Engineer: What surface does this 68-residue minibinder cover on 5-oxoprolinase subunit PxpA from Ekhidna sp.?

Target: MTPPQRTIDLNADLGEHPNSNLDEQIMPFISSCNIACGGHIGDEVSVRNTVRLAKQHGVAIGAHPSYPDPENFGRKIMEMQPKDLAESITNQIMLVQRICEEEDVKMHHVKPHGALYNHAAADEFISQLIYEVLREIAPDIYWMGLAHSVSEKIALKNGHPFIAEGFADRQYELDGSLRSRSMEGAVLTANQVIEQVEELAMNQRVKAEKWLGLKVQSICLHGDTAGAVSLAKEINQHLAAKGIQIAAV

Starting binder: DDDFLDRMIEWIRKEIRESRRRGNRRRIRELRRMLREFLSRKLRRRFKGNEEELDEEVERIFEEVDRE

Folding the sequences together gives this model.
């Protein structure tokens, strides 16, 4: 079999919807996942169930640590002593790591959730804190973060493996940030998503008011986007028709 | 635990040196405030409630940082 000329990872956040089969429905169409691991939601049972599901589908497994704020689903920055934040992130990552070991799979990456992700993308101290955690407990595991961000800069400076991520379903602004979810057009329609995925995967760019260069190795599709399962399927078909394989980094 | 504080302290010291070379005075003030917080946390156990002695040790470390 001739290998494809280009690959791109398609990732989704999983383990976030108890009593739902959404994770099972989207799993055939993604190449990596980010498993909620006790910060914003999740516990040993949900992590193990999600790891087993990912293993069954050959999906690369990542830990999805957050600020430990289940009330706000990890979407608000918490004022925490740095040592306490580092410990929380460590415990969340180690939960996934331990369960992966027990299930005979390898943890592939770490992708922070919500406010932790966005804070690290803009703040050198938070990104350095995340690096120091990863250096200690997962030095060979990819750090997945926002492309062209402070997180990417810090990872590169420290020689830590990094997966640069872009978003399929969010509107970009000229400065490379994502439009606030409260603003009109922040979440893209299905047709816009297909176009954005193609441009990221083939042309390393995204449309804001002008074209922005954006080199990514992974594209995120949020499961709470309406029709996310059928959209993931359509993305697979569209990229395959363009000779692009969906595969983990 | 002390290893984490040590690594963050070392990173802050490196950032102060870099910011000094760039002339970024606002960044230097921010980093020095962070450094004082981390040093105080690390050293408080050693000096246990003797704030004057703690302050003297912190100031001595800042003198080292400034000489680089």
């Amino acid at each position: 079999m001739t290998p494809p000329q280009r690959t791109i990872d398609l990732n989704a956040d999983l383990g976030e919807h108890p009593n739902s089969n959404l994770d099972e429905q989207i799993m055939p169409f993604i190449s990596s996942c980010n498993i909620a691991c006790g910060g914003h939601i999740g516990d040993e049972v949900s992590v193990r169930n999600t790891v087993r599901l990912a293993k069954q589908h050959g999906v690369a497994i990542g830990a999805h640590p957050s600020y430990p704020d289940p009330e706000n689903f990890g979407r608000k920055i918490m004022e925490m002593q740095p040592k306490d934040l580092a410990e929380s992130i460590t415990n969340q990552i180690m939960l996934v790591q331990r369960i992966c070991e027990e299930e005979d799979v390898k943890m592939h990456h770490v992708k922070p959730h919500g406010a932790l992700y966005n804070h690290a993308a803009a703040d050198e101290f938070i990104s350095q804190l995340i690096y120091e955690v990863l250096r200690e407990i997962a030095p060979d595991i990819y750090w997945m973060g926002l492309a062209h961000s402070v997180s990417e800069k810090i990872a590169l400076k420290n020689g830590h493996p990094f997966i640069a991520e872009g978003f399929a379903d969010r509107q970009y602004e000229l400065d490379g940030s994502l439009r606030s979810r409260s603003m009109e057009g922040a979440v893209l329609t299905a047709n816009q998503v297909i176009e954005q995925v193609e441009e990221l995967a083939m042309n390393q760019r995204v449309k804001a008011e002008k074209w922005l260069g954006l080199k990514v190795q992974s594209i995120c599709l949020h499961g709470d986007t309406a029709g996310a399962v059928s959209l993931a399927k359509e993305i697979n078909q569209h990229l395959a028709a363009k000779g692009i394989q969906i595969a983990a980094v | 635990d002390d290893d984490f504080l040590d690594r963050m302290i070392e990173w802050i010291r490196k950032e102060i040196r870099e910011s000094r070379r760039r002339g970024n005075r606002r960044r230097i003030r921010e980093l020095r405030r962070m450094l004082r917080e981390f040093l105080s946390r690390k050293l408080r156990r050693r000096f246990k409630g003797n704030e004057e002695e703690l302050d003297e040790e912190v100031e001595r470390i800042f003198e080292e940082v400034d000489r680089e």

Analyst: Its two helices cover a mostly helical patch around target Pro82, Phe125 and Leu129, bordered by charged side chains. Residues numbered above 68 are always the target's. Every structure and change in binding here is computed, not measured. Each variant is made from, and compared with, the incumbent, the best design so far.

Engineer: Would p.Arg7Lys, p.Arg27Met and p.Arg41Leu together be a gain or a loss for binding?

Analyst: A predicted loss. Binder Arg7 forms salt bridges with target Glu132 and Glu136, Arg27 pairs with Glu124, and Arg41 hydrogen-bonds to Gln81. The variant cannot be placed reliably, so its contacts are unknown, and no single edit takes the blame.

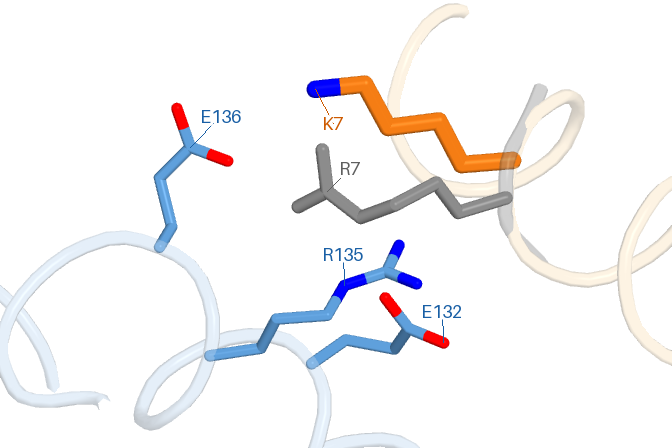
The p.Arg7Lys edit beside target Glu132, Arg135 and Glu136, with the old side chain gray, the new orange and target residues blue. In every panel, a dashed line is a polar contact in that particular model; the text goes by what most predictions agree on, which may be fewer bonds.

Engineer: Were the binder to carry p.Arg41His, how would it fare?

Analyst: Likely better, and it becomes the incumbent. Arginine hydrogen-bonds to target Gln81 and rests against Lys83, while histidine only grazes them. Removing a positive charge near Lys83 may be what helps.

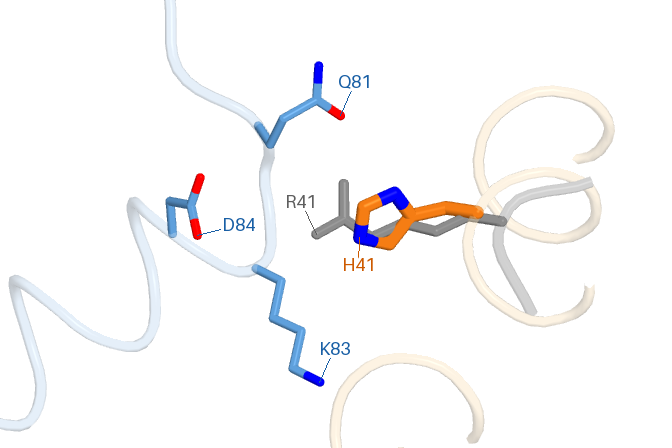
The p.Arg41His edit near target Gln81, Lys83 and Asp84.

Engineer: Do p.Glu30Tyr and p.Phe38Leu strengthen or weaken the complex?

Analyst: They are predicted to strengthen it greatly, and both carry forward. Glu30 has no lasting contact, whereas Tyr30 hydrogen-bonds to target Asp123 and the Phe125 backbone. Leu38 keeps phenylalanine's contacts with Pro82 and Phe125, while binder Ile12 gains Phe125 and His41 gains Lys83. Replacing an acid near Asp123 with a hydrogen-bond donor plausibly helps, but either edit could contribute.

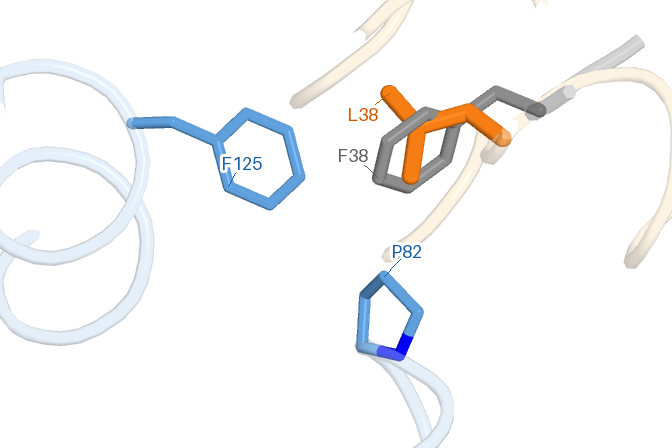
The p.Phe38Leu edit beside target Pro82 and Phe125.

Engineer: Would p.Asp2Ser, p.Asp3Ile and p.Leu5Tyr be a gain or a loss?

Analyst: A computed gain, giving a new incumbent. Tyr5 lies against target Lys83 as leucine does and adds a hydrogen bond to its backbone. Position 2 still only brushes Lys83, and position 3 has no steady partner. The new bond may outweigh the loss of binder Arg7's salt bridge to Glu132, Met8's contact there and Ile12's with Phe125, though the edits are not separated.

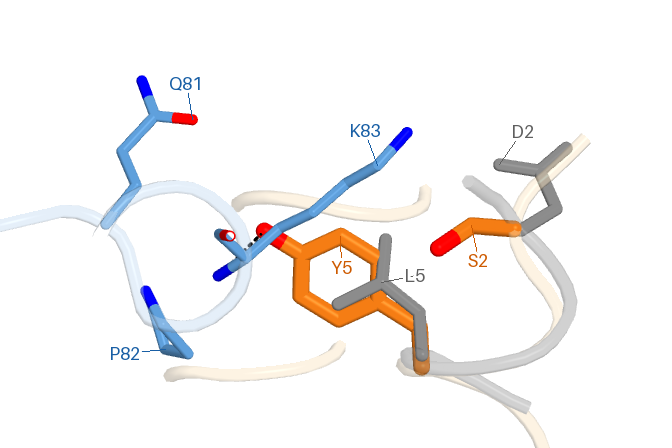
The p.Leu5Tyr and p.Asp2Ser edits near target Gln81, Pro82 and Lys83.

Engineer: How would p.Leu31Ala fare against the incumbent?

Analyst: Likely worse. Neither side chain steadily touches the target, so direct contacts do not explain it. Leucine may support the binder's own fold.

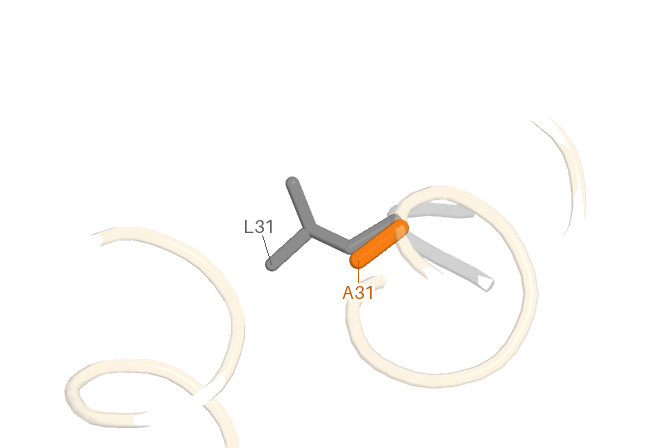
The p.Leu31Ala edit, with no target residue close enough to draw.

Engineer: Does p.Trp11Phe strengthen or weaken the complex?

Analyst: It weakens it sharply, by prediction. Trp11 lies against target Glu124, Phe125 and Gln128 and hydrogen-bonds to Gln128. Phe11 touches Gln128 and Ile154 instead. Its smaller ring lacks the indole NH, so lost bonding and lost cover over Phe125 probably both matter.

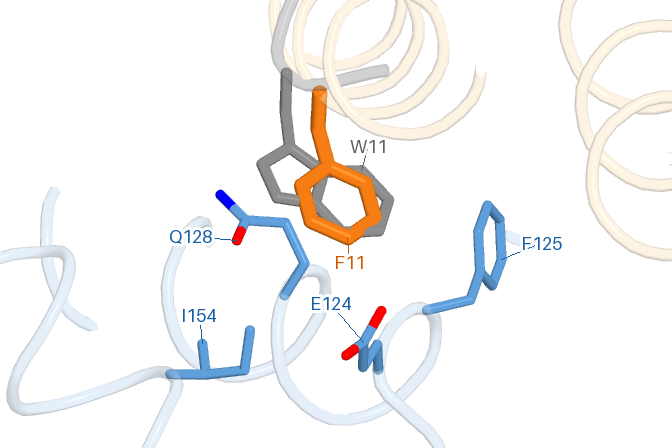
The p.Trp11Phe edit among target Glu124, Phe125, Gln128 and Ile154.

Engineer: Would p.Trp11Phe with p.Met34Gln and p.Arg45Glu be a gain or a loss?

Analyst: A large predicted loss. Gln34 keeps methionine's contact with target Phe125, and position 45 stays unengaged. Phe11 again gives up Phe125 and the Gln128 bond, and binder Tyr30 loses its backbone bond. The tryptophan edit alone could account for this.

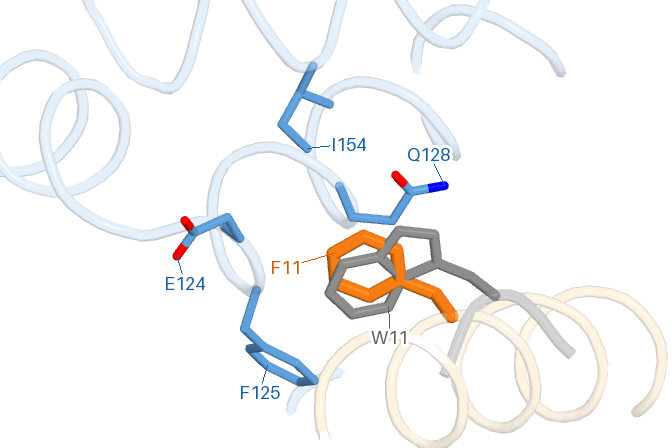
Target Glu124, Phe125, Gln128 and Ile154 around p.Trp11Phe.

Engineer: Were the binder to carry p.Tyr30Met, how would it fare?

Analyst: Likely worse. Methionine only skims target Glu124 and has no hydroxyl to bond with Asp123 or the Phe125 backbone. Binder Glu37 also loses Pro82. This single edit suggests that tyrosine contributes in its own right.

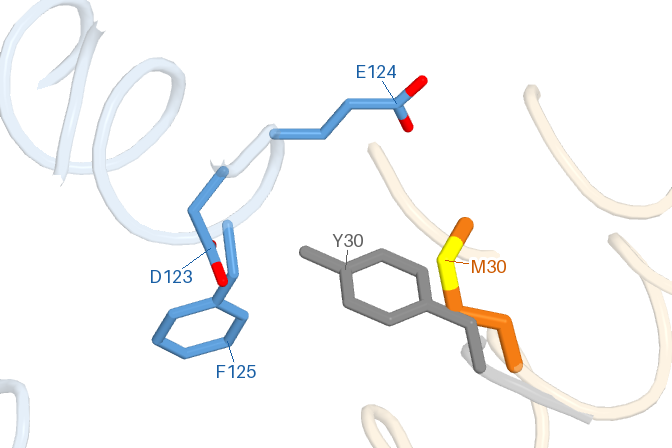
The p.Tyr30Met edit beside target Asp123, Glu124 and Phe125.

Engineer: Does p.Met8Tyr strengthen or weaken the complex?

Analyst: It is expected to weaken it greatly. Flexible Met8 nestles among target Phe125, Gln128 and Leu129. A rigid, bulkier ring may not fit, though the variant has no trustworthy placement to confirm that.

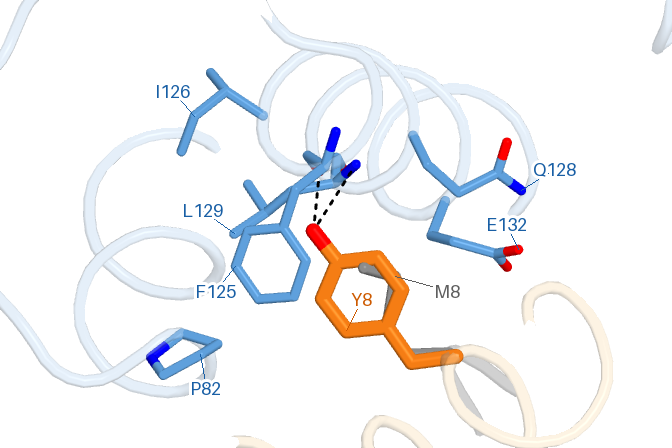
The p.Met8Tyr edit with target residues including Phe125, Gln128 and Leu129.

Engineer: Are p.Asp1Ser, p.Trp11Phe and p.Arg45Glu together a gain or a loss?

Analyst: A large computed loss. Position 1 grazes target Lys83 either way, and position 45 finds no steady partner. The likelier cause is Phe11 giving up Phe125 and the Gln128 bond, with binder Tyr30's backbone bond also gone.

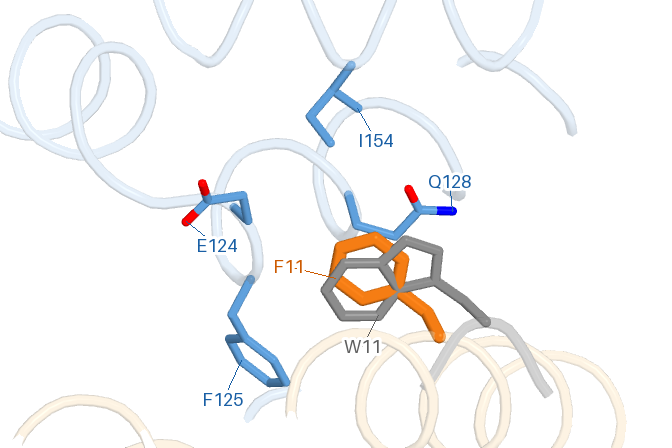
The p.Trp11Phe edit near target Glu124, Phe125, Gln128 and Ile154.

Engineer: How would a variant with p.Met8Arg, p.Arg27Tyr and p.Met34Glu fare?

Analyst: Likely far worse, and its position on the target is uncertain. Both methionines touch target Phe125 in the incumbent, and Arg27 pairs with Glu124. Putting charges against a nonpolar ring while removing a salt bridge is plausibly costly, but each edit's share is unknown.

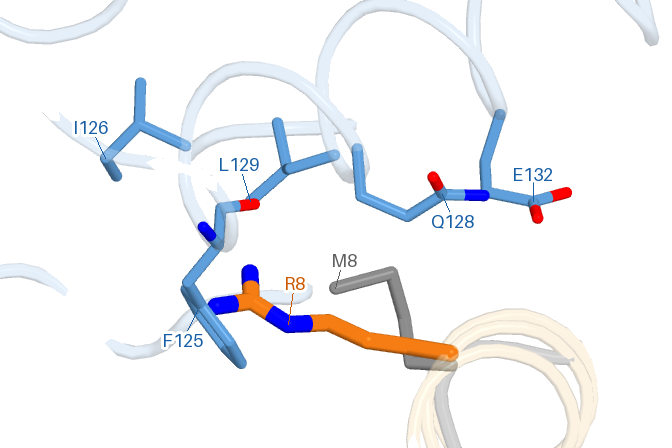
The p.Met8Arg edit, with the variant overlaid on the incumbent's pose, near target Phe125, Gln128 and Leu129.

Engineer: Do p.Trp11Phe and p.Glu37Ile strengthen or weaken the complex?

Analyst: They weaken the modelled complex severely. Ile37 meets target Pro82 as glutamate does, and apparently cannot make up for position 11 losing Phe125 and the Gln128 bond.

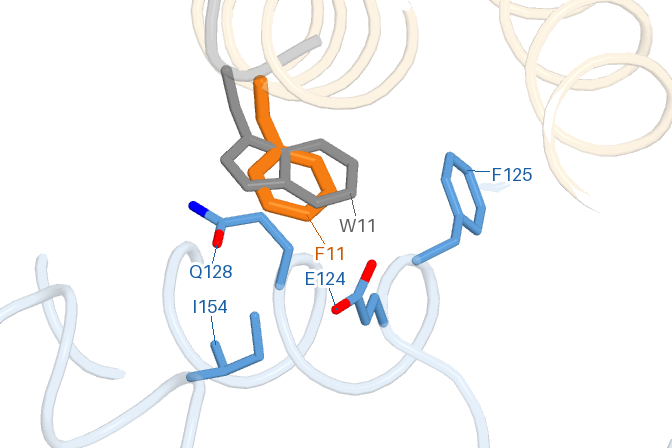
The p.Trp11Phe edit facing target Glu124, Phe125, Gln128 and Ile154.

Engineer: Would p.Ile12Ala be a gain or a loss?

Analyst: Neither, by prediction, so Ile12 stays. It has no steady target contact in the incumbent, and alanine makes none. Elsewhere, target Pro82 trades contact with binder Leu38 for Tyr5.

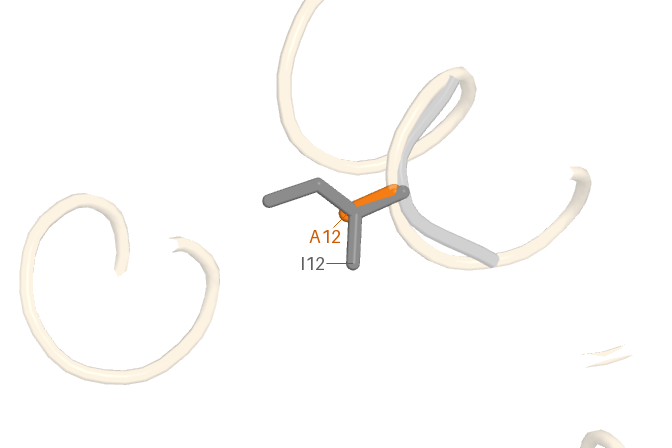
The p.Ile12Ala edit, with no target residue near enough to show.

Engineer: Were the binder to carry p.Leu38Glu, how would it fare?

Analyst: Likely far worse. Leucine spans target Pro82 and Phe125, whereas glutamate keeps only Phe125, and binder Glu37 and His41 also lose Pro82. A carboxylate probably pays heavily for shedding water on this nonpolar surface.

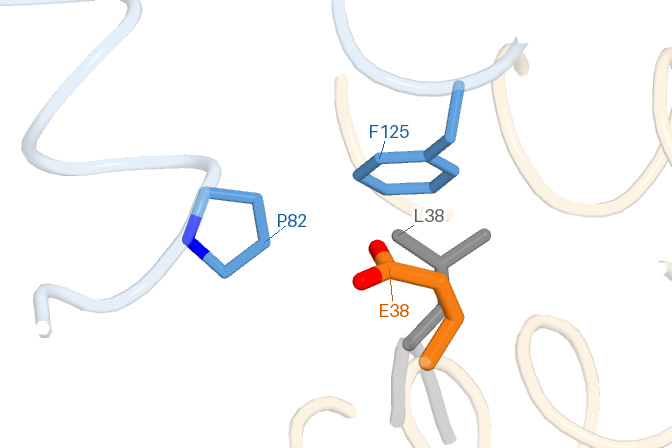
The p.Leu38Glu edit beside target Pro82 and Phe125.

Engineer: Do p.Tyr5Lys, p.Glu37Asn and p.Leu38Met strengthen or weaken the complex?

Analyst: They are predicted to weaken it. Lys5 still touches target Lys83 but loses the backbone hydrogen bond. Asn37 and Met38 keep their predecessors' partners, while binder His41 loses Gln81 and Pro82. The missing bond is a plausible cause, though not an isolated one.

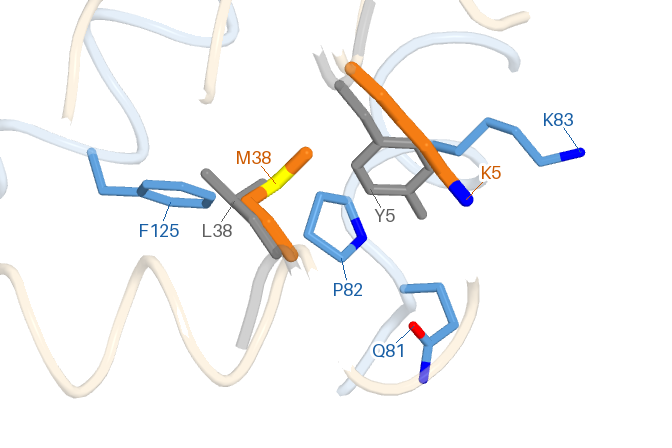
The p.Leu38Met and p.Tyr5Lys edits near target Gln81, Pro82, Lys83 and Phe125.

Engineer: Would p.Leu38Phe with p.His41Tyr be a gain or a loss?

Analyst: A large predicted loss. Position 38 still meets target Pro82 and Phe125, and position 41 still meets Gln81 and Pro82. Binder Tyr30, however, now leans on Phe125 without bonding to its backbone. The larger side chains may together shift the second helix.

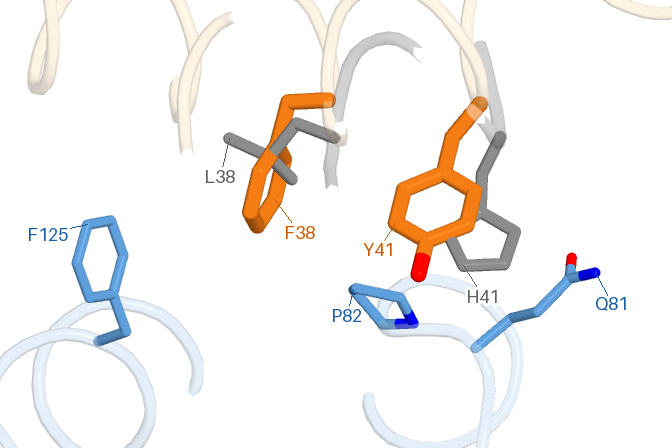
The p.His41Tyr and p.Leu38Phe edits near target Gln81, Pro82 and Phe125.

Engineer: How would p.Trp11Phe with p.Leu31Ala fare?

Analyst: Likely far worse than the incumbent. Position 31 remains off the interface, Phe11 loses target Phe125 and the Gln128 bond, and binder Tyr30 loses its backbone bond. Each edit is also unfavorable alone.

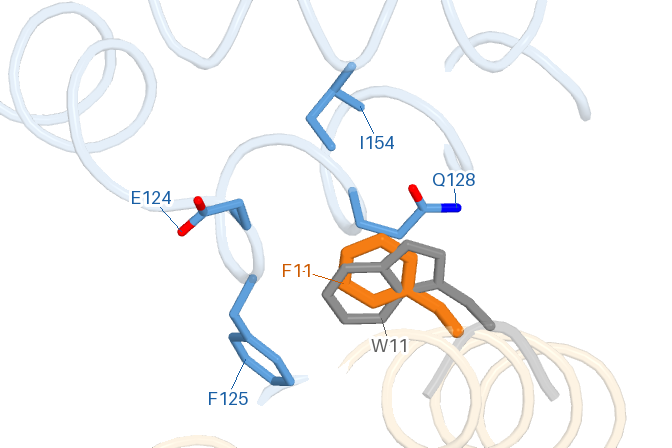
The p.Trp11Phe edit alongside target Glu124, Phe125, Gln128 and Ile154.

Engineer: Does p.Glu37Arg strengthen or weaken the complex?

Analyst: It does neither, as modelled, so Glu37 stays. Arginine keeps the target Pro82 contact and adds a hydrogen bond to the Met80 backbone. That bond may merely replace one to water.

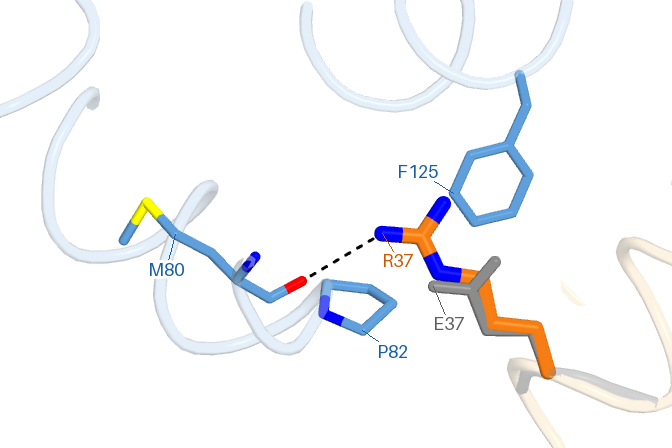
The p.Glu37Arg edit near target Met80, Pro82 and Phe125.

Engineer: Which design is best overall?

Analyst: The one carrying p.Asp2Ser, p.Asp3Ile, p.Leu5Tyr, p.Glu30Tyr, p.Phe38Leu and p.Arg41His. It is predicted to bind far better than the start, with a confidently modelled interface.

Final binder: DSIFYDRMIEWIRKEIRESRRRGNRRRIRYLRRMLRELLSHKLRRRFKGNEEELDEEVERIFEEVDRE

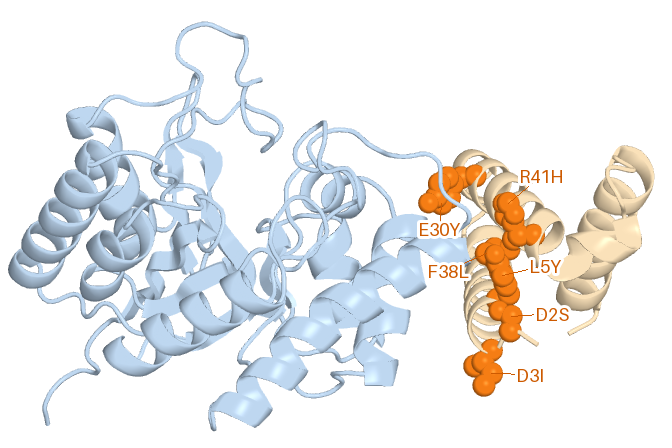
The whole final complex, with the target pale blue, the binder pale orange and side chains that differ from the start as orange spheres.

Engineer: What does this target want from a binder?

Analyst: The predictions favor nonpolar cover over target Pro82, Phe125 and Leu129, with flexible methionine at binder position 8 and leucine at 38. Phe4 and Met34 share that surface, though no variant isolates them. They also favor aromatics that hydrogen-bond: Trp11 to target Gln128, Tyr30 to Asp123 and the Phe125 backbone, and, less certainly, Tyr5 to the Lys83 backbone. At the edge, histidine is preferred to arginine at 41, and binder Arg7 and Arg27 pair with target acids.

Binder position 12 tolerates alanine and 37 tolerates arginine, but Leu31 is worth keeping despite lying off the interface. The predictions argue against phenylalanine at 11, methionine at 30, tyrosine at 8, a negative charge at 38, and enlarging 38 and 41 together.